Side-chain replacements in a minibinder against a Prochlorococcus phosphatase

The target is a protein-tyrosine phosphatase family protein from Prochlorococcus marinus.

Target sequence: MKKFKSQRSFNIDWILVNELAIGRAPKYEQDFLKMRDEGIVSVLSLCREDEAEFPTQMRDLFRCERFILPDHKSGRIPSIEELNQAISLLAELKKNGPIFVHCIAAMERSPLVCMAWLIKEHNLKPQQSLDYMMQIHPGTNPLAEQFELLHEIKY

Starting binder sequence: MSREEEAEALLRLRARVHKAFRRLLKENPDLSDSVRKSYLQIMDEIREILLKEYGVDVADYDLDDFDD

Co-folded model of the target and the binder:
Amino acid sequence: MKKFKSQRSFNIDWILVNELAIGRAPKYEQDFLKMRDEGIVSVLSLCREDEAEFPTQMRDLFRCERFILPDHKSGRIPSIEELNQAISLLAELKKNGPIFVHCIAAMERSPLVCMAWLIKEHNLKPQQSLDYMMQIHPGTNPLAEQFELLHEIKY
Amino acid sequence: MSREEEAEALLRLRARVHKAFRRLLKENPDLSDSVRKSYLQIMDEIREILLKEYGVDVADYDLDDFDD
């Protein structure tokens, strides 16, 4: 049976307005223009280049950086060192203005990094970060083991 | 029911469990952490069945594609 895959519009979910946003990997000009129009100046991709490239137009509009994290198909979860490195890069890029963080579907990797950032920078408990993300970004669905990693973050 | 129809049913189940849990959190901010962990474990199990038994990667489907 043919399954309908969503060809849904690209959405930008603001974790903190004018600071940090999350969404799926941007692919089309309309996605890039929407990001620009909402004031985004930097992009952090958590997936491989072959999952989501940075086209020339995107590199012209934004400061684009990549820090690859494993997903559920990689046979492992991120280490706490990798998670802390992602948070540090996110914090550095955020100094330039609002940042958009993504992976492929914004289901595992980018929500995990956003939760980690909330815990470290805003003193949320892991449970609070999950609840917040699930309200703001409904597609949030980390692995149970990824969620448990958040308890290792020192704040 | 074909293998494809079974996989679609599991995707719909996953989406319905997710939607119900989001509503539960909204209505019950004091929900215990054990319920949060159980939810994530159930979602992990459904994801693993879809991948291992049906070759379906849940990352290819938005959770609200199956809300109806």

Every structure and every statement about binding here comes from prediction, not measurement.

1. Glu5→Asp in the binder's first helix and Arg47→Lys in its second give a design that scores level with the incumbent, the starting sequence, which stays. Position 5 makes no lasting contact either way. Lys47 keeps the arginine's salt bridge to target Glu108 and hydrogen bonds to target Asn141, but no longer lies against target His72 and Leu143. A long, positive hydrogen-bond donor appears to suffice here, and the loss of binder Lys37's salt bridge is also tolerated.

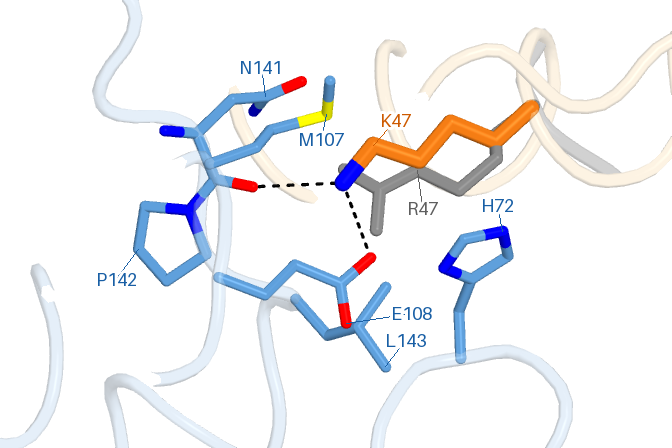
Arg47→Lys near target His72, Glu108, Asn141 and Leu143, with the old side chain gray, the new one orange and target residues blue. These views use one predicted model apiece and draw its polar contacts as dashes; some don't hold up in repeat predictions, and the text doesn't count them.

2. With Arg14→Lys in the first helix and Lys37→Leu in the second, the design scores far below the incumbent. It cannot be placed reliably on the target. In the incumbent, Arg14 hydrogen-bonds to target Asn141, and Lys37 pairs with target Glu148. Leucine offers that acid no charged partner, but the two replacements cannot be judged separately here.

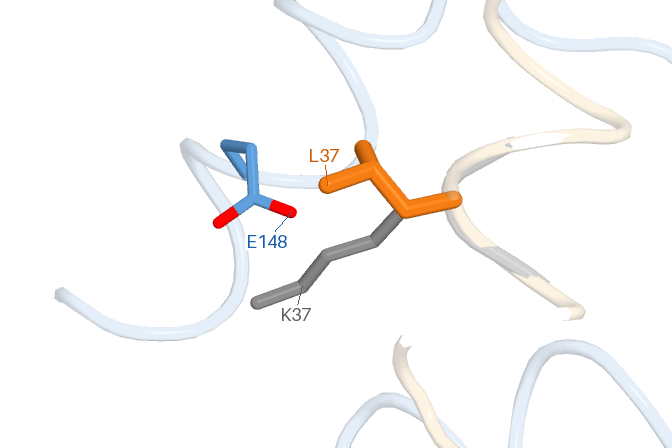
Lys37→Leu beside target Glu148, with the variant laid onto the earlier pose.

3. Combining Arg14→Lys with Glu45→Phe in the second helix and Leu63→Ile in the C-terminal loop leaves the score about unchanged, and the incumbent stays. The binder docks differently: positions 14 and 63 lose target Asn141 and Gly139, respectively, while the formerly unengaged position 45 sets its new ring against target Asp131, Tyr132 and Gln135. Lys14 is thus not always costly, though the altered pose limits comparison with design 2.

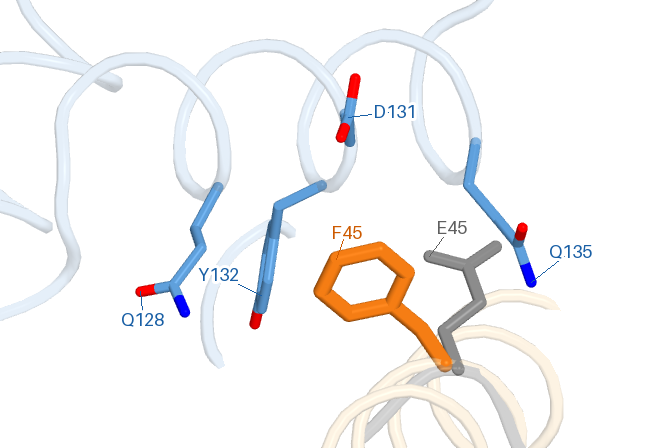
Glu45→Phe near target Asp131, Tyr132 and Gln135, with the old binder laid onto the new pose.

4. The pair Arg36→Lys, in the second helix, and Ala59→Pro, in the loop, scores far below the incumbent. No dependable complex emerges. Arg36 ordinarily lies along target Gln127 and Leu130 and forms a salt bridge with target Asp131, while Ala59 only grazes the surface. Lysine's shorter reach or proline's constraint on the loop could be responsible.

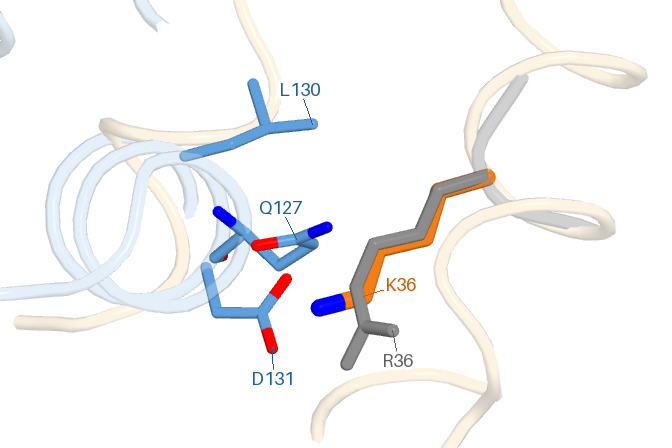
Arg36→Lys near target Gln127, Leu130 and Asp131, with the variant laid onto the earlier pose.

5. Tyrosine enters each helix through Arg22→Tyr and Met43→Tyr, and the design scores below the incumbent. Tyr22 touches target Met134 and Gln135, but lacks the arginine's hydrogen bond to the Met134 backbone and its contact with target Pro138. Tyr43 still meets target Asn141, although binder Tyr39 loses target Met134. The lost hydrogen bond and the rigid bulk of the rings are both plausible costs.

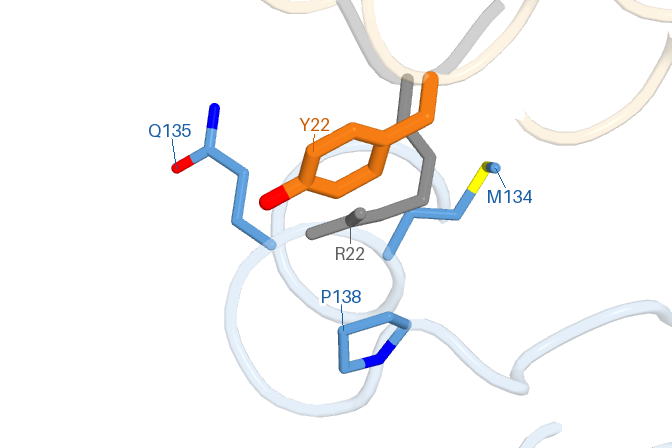
Arg22→Tyr beside target Met134, Gln135 and Pro138.

6. A design carrying Glu4→Asp and Phe21→His, both in the first helix, scores far below the incumbent. The shorter Asp4 still touches target Met1 but loses the hydrogen bonds to the backbone of target Met1 and Lys2. His21 remains against target Met134, where a polar ring may suit the greasy methionine less well than phenylalanine does.

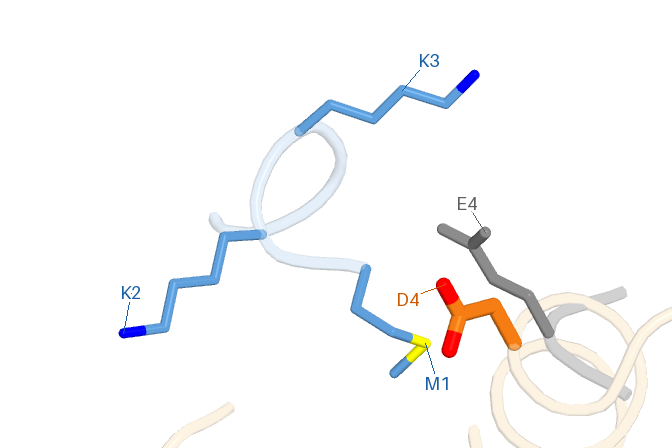
Glu4→Asp beside target Met1, Lys2 and Lys3.

7. Leu11→Tyr in the first helix, Arg36→Asn in the second and Asp57→Asn in the loop together score below the incumbent. The pose shifts, and Tyr11 finds a new contact with target Phe4. Asn36 hydrogen-bonds to target Gln127 but cannot form a salt bridge with target Asp131, and Asn57 gives up the aspartate's bonds to target His72 and Lys73. Removing these charges may unsettle the fit, since binder His18 and Arg22 also lose their hydrogen bonds to the target backbone.

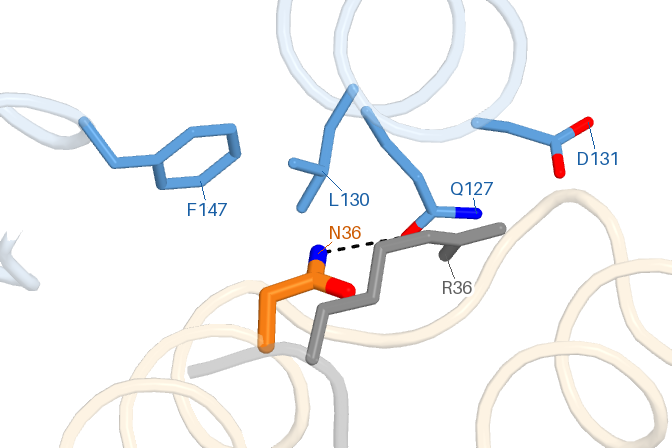
Arg36→Asn among target Gln127, Leu130, Asp131 and Phe147.

8. The score holds roughly steady with Glu4→Tyr and Glu8→Trp, early in the first helix, and neither is kept. Tyr4 abandons target Met1 and Lys2, whereas Trp8 reaches target Phe4 from a position that had only brushed the target. Either the aromatic contact compensates or Glu4's hydrogen bonds matter little.

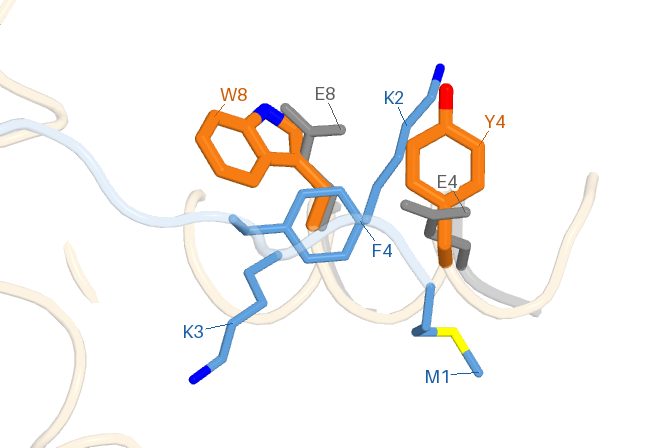
Glu4→Tyr and Glu8→Trp near target Met1, Lys2, Lys3 and Phe4.

9. Arg14→Leu in the first helix, Asp33→Ala in the second and Asp57→Val in the loop put the design far below the incumbent. Each exchanges a charged side chain for one unable to hydrogen-bond. Position 14 lets go of target Asn141 and position 33 of target Gln127, while Val57 loses target His72 and only skims target Lys73. The combined loss of polar partners probably explains the fall.

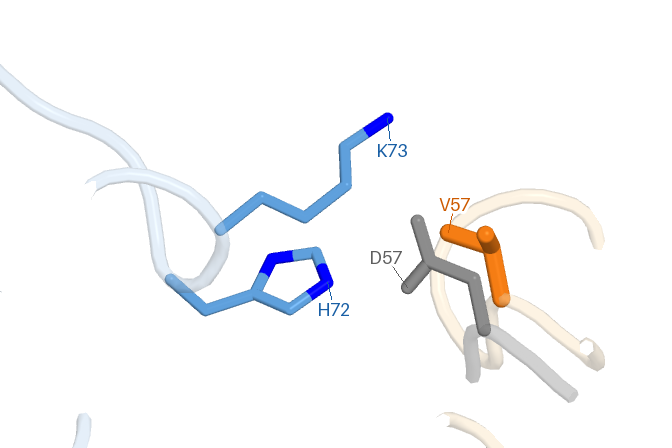
Asp57→Val beside target His72 and Lys73.

10. The loop replacements Val56→Asn, Ala59→Met and Asp64→Met score on a par with the incumbent and are not retained. All gain contact: Asn56 with target Lys73, Met59 with target His72, and Met64 with target Arg8, Pro138 and Gly139. Binder Arg14 and Asp57 meanwhile lose their hydrogen bonds, so the new packing may merely offset what disappears.

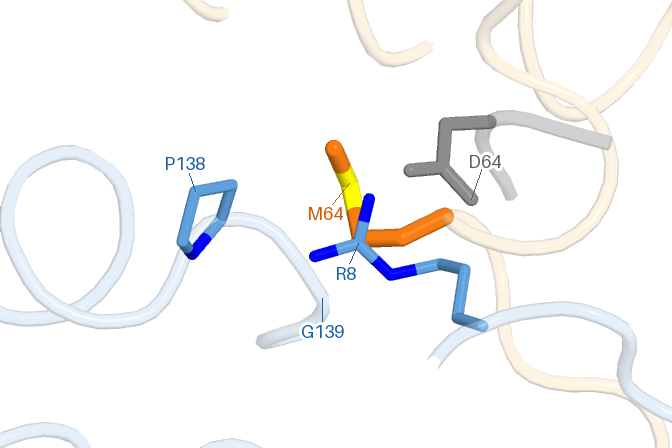
Asp64→Met near target Arg8, Pro138 and Gly139.

11. With Glu5→Lys in the first helix and both Arg36→Glu and Arg47→Asn in the second, the score drops far below the incumbent's. The prediction yields no trustworthy placement. Position 5 had no lasting contact to lose. In the old pose, however, Glu36 would face the like charge of target Asp131, and the short, neutral Asn47 could not pair with target Glu108, making these the likelier causes.

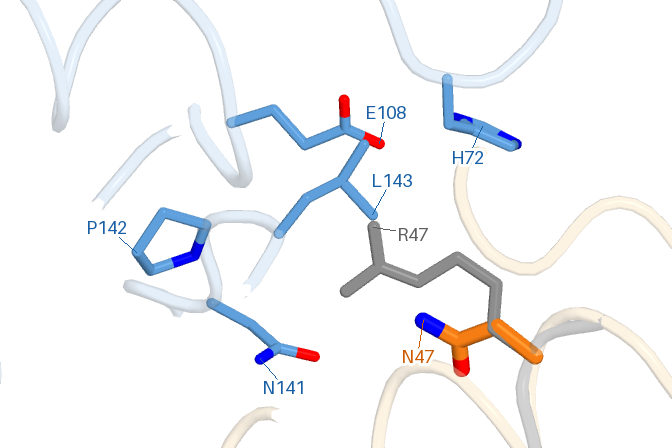
Arg47→Asn near target His72, Glu108, Asn141 and Leu143, with the variant laid onto the earlier pose.

12. Leu25→Ile in the first helix and Ala59→Asp in the loop score above the incumbent, and both are carried forward. Ile25 keeps the contact with target Asp131 and adds target Met134, a suitable partner for a branched hydrophobic side chain. Asp59 settles against target Ala105, but lies near the like charges of target Asp71 and Glu108, and binder Arg47 loses its salt bridge to the latter. Ile25 offers the easier explanation for the gain, though neither replacement is tested alone.

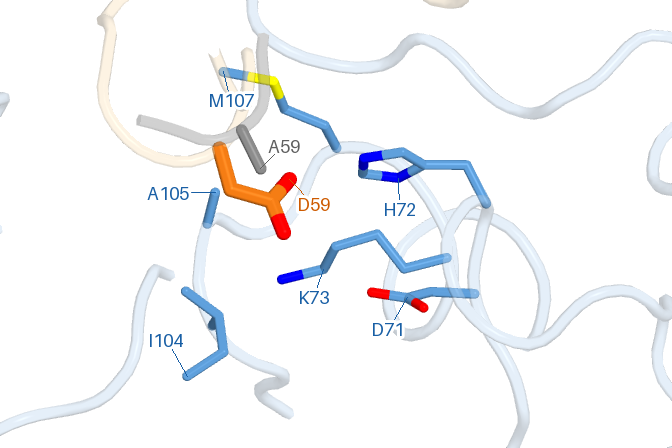
Ala59→Asp among target Asp71, His72, Ala105 and Met107.

13. Arg12→Phe and Ile25→Ala in the first helix, with Tyr61→Asn in the loop, score far below the new incumbent. The binder adopts another pose. Position 12 loses only a marginal contact, but Ala25 leaves target Asp131 and Met134, and Asn61 exchanges the tyrosine's contacts with target Phe4 and Lys5 for hydrogen bonds to target Ala105 and His137. Shrinking these side chains may remove packing that holds the original orientation.

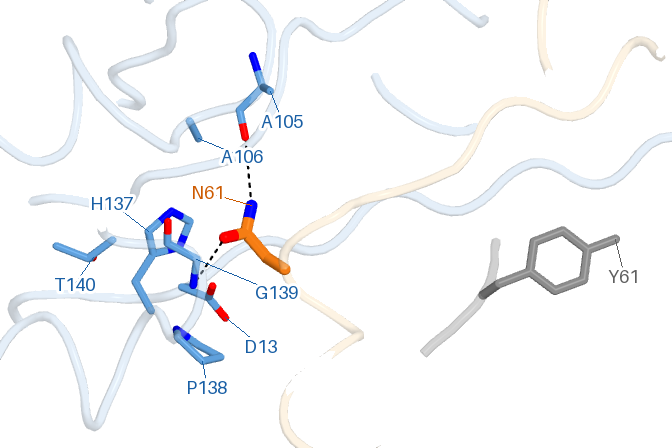
Tyr61→Asn near target Ala105 and His137, with the old binder laid onto the new pose.

14. A design with Asp33→Asn in the second helix and Asp62→Ser and Leu63→Phe in the loop scores above the incumbent and succeeds it, with all three retained. Asn33 keeps target Gln127 and adds target Phe147, while position 62 stays marginal. Where leucine met only target Gly139, Phe63 also covers target Met107 and Asn141. The broader ring plausibly fills this surface better, and a neutral residue 33 may sit more comfortably by the target's phenylalanine.

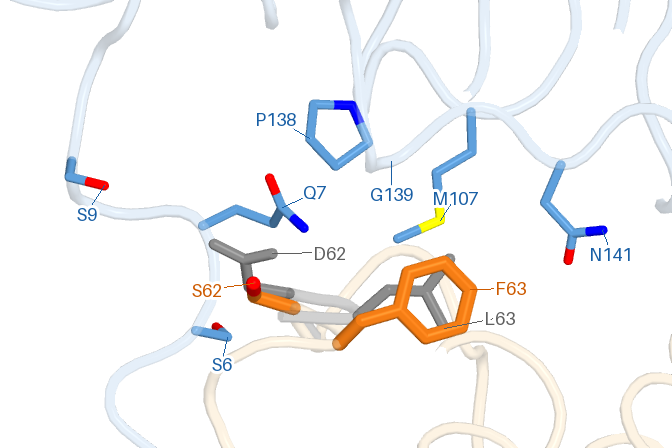
Leu63→Phe and Asp62→Ser near target Gln7, Met107, Gly139 and Asn141.

15. In the second helix, Lys37→Leu and Tyr39→Phe produce a score far below the incumbent's. The binder relocates: position 37 moves from target Glu148 to Leu16 and His122, and position 39 from target Met134 to Tyr132 and Gln135. Lys37→Leu also featured in design 2, which suggests that lysine helps orient the helix, although loss of the tyrosine hydroxyl may contribute.

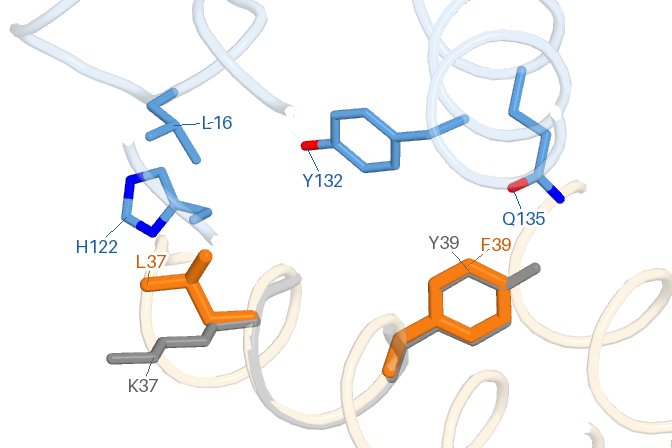
Lys37→Leu and Tyr39→Phe with target Leu16, His122, Tyr132 and Gln135, the old binder being laid onto the new pose.

16. Val56→Phe and the reversion Ser62→Asp, both in the loop, score about even with the incumbent, which stays. Position 56 remains unengaged, while Asp62 forms salt bridges with target Arg8 and Arg24 to no evident benefit. The gain in design 14 therefore more likely comes from Asn33 or Phe63 than from Ser62.

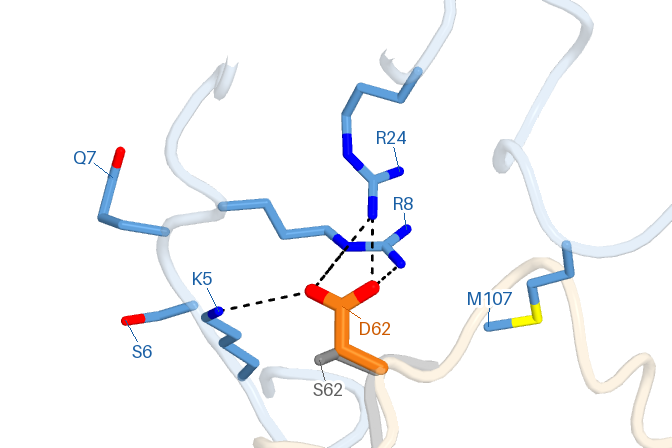
Ser62→Asp near target Gln7, Arg8 and Arg24.

17. Glu4→Asp and Lys26→Ala in the first helix, together with Met43→Gln in the second, leave the score much the same and are not adopted. Asp4 touches target Met1, position 26 still only brushes target Gln135, and Gln43, similar in length to methionine, preserves the contact with target Asn141. The tolerance of Asp4, albeit in a different background, points to Phe21→His as the likelier liability in design 6.

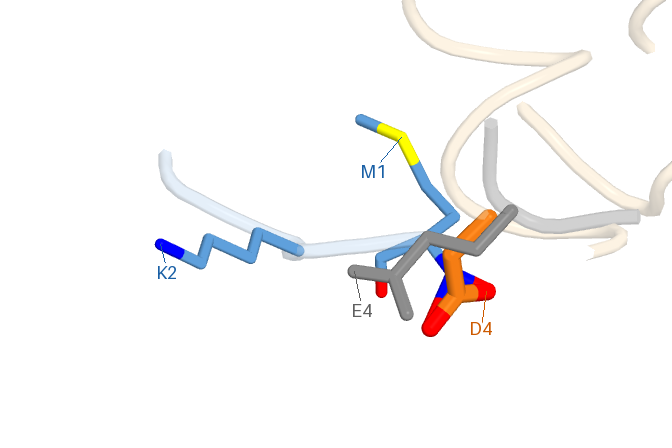
Glu4→Asp beside target Met1 and Lys2.

18. The neighboring second-helix replacements Gln41→Lys and Ile42→Ser score far below the incumbent. No reliable docking is obtained. Gln41 had only a faint contact with target Ala144 and Ile42 no persistent one, so the contacts do not explain the result. Serine might weaken the binder's own helix or core.

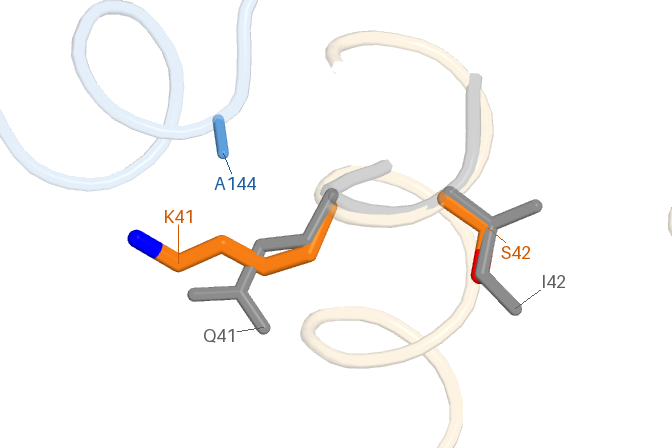
Gln41→Lys and Ile42→Ser near target Ala144, with the variant laid onto the earlier pose.

19. Arg36→Ser, Tyr39→Met and Arg47→Asn, all along the second helix, take the score far below the incumbent's. In a changed pose, Ser36 meets target Leu143 and Ala144 instead of Gln127, Leu130 and Asp131. Met39 loses target Met134, and Asn47 loses target His72, Asn141 and Leu143. The helix seems to depend on the original large side chains collectively for its position.

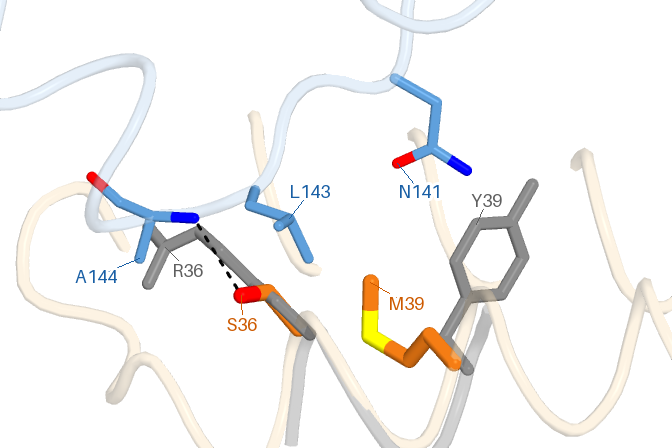
Arg36→Ser and Tyr39→Met near target Asn141, Leu143 and Ala144, with the old binder laid onto the new pose.

The best design overall is design 14, which carries Leu25→Ile, Asp33→Asn, Ala59→Asp, Asp62→Ser and Leu63→Phe. It scores far above the starting sequence, and its interface is predicted with confidence.

Final binder sequence: MSREEEAEALLRLRARVHKAFRRLIKENPDLSNSVRKSYLQIMDEIREILLKEYGVDVDDYSFDDFDD

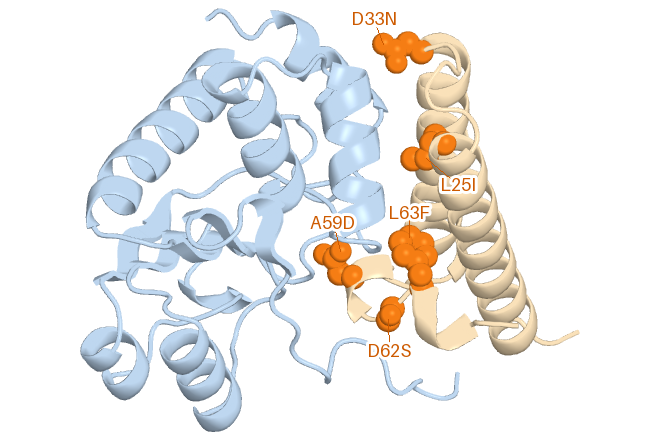
The whole final complex, with the target pale blue, the binder pale orange and side chains that differ from the start as orange spheres.

For this target, the predictions favor a binder that surrounds Met134 with sizable hydrophobic or aromatic side chains, as binder Phe21, Ile25 and Tyr39 do, while binder His18 and Arg22 hydrogen-bond to the nearby target backbone. In the second helix, they favor Arg36 opposite target Asp131, Lys37 beside target Glu148, and a long positive hydrogen-bond donor, arginine or lysine, at position 47 by target Asn141. Binder Leu40 and Asp44 complete this face against the target stretch from Pro142 to Phe147, though neither is varied. In the loop, the favored arrangement has Asp57 by target His72 and Lys73, Tyr61 on target Phe4, and Phe63 across target Met107, Gly139 and Asn141.

The predictions disfavor designs that shorten Arg36 or reverse its charge, put leucine at 37 or histidine at 21, replace Tyr39, or strip out several polar contacts at once. Binder Ile42 and Gln41 warrant caution despite their minimal contact. Positions 4, 56 and 62 appear permissive, and extra contacts alone do not ensure stronger predicted binding. Because every design combines replacements, each of these preferences remains an inference from combinations.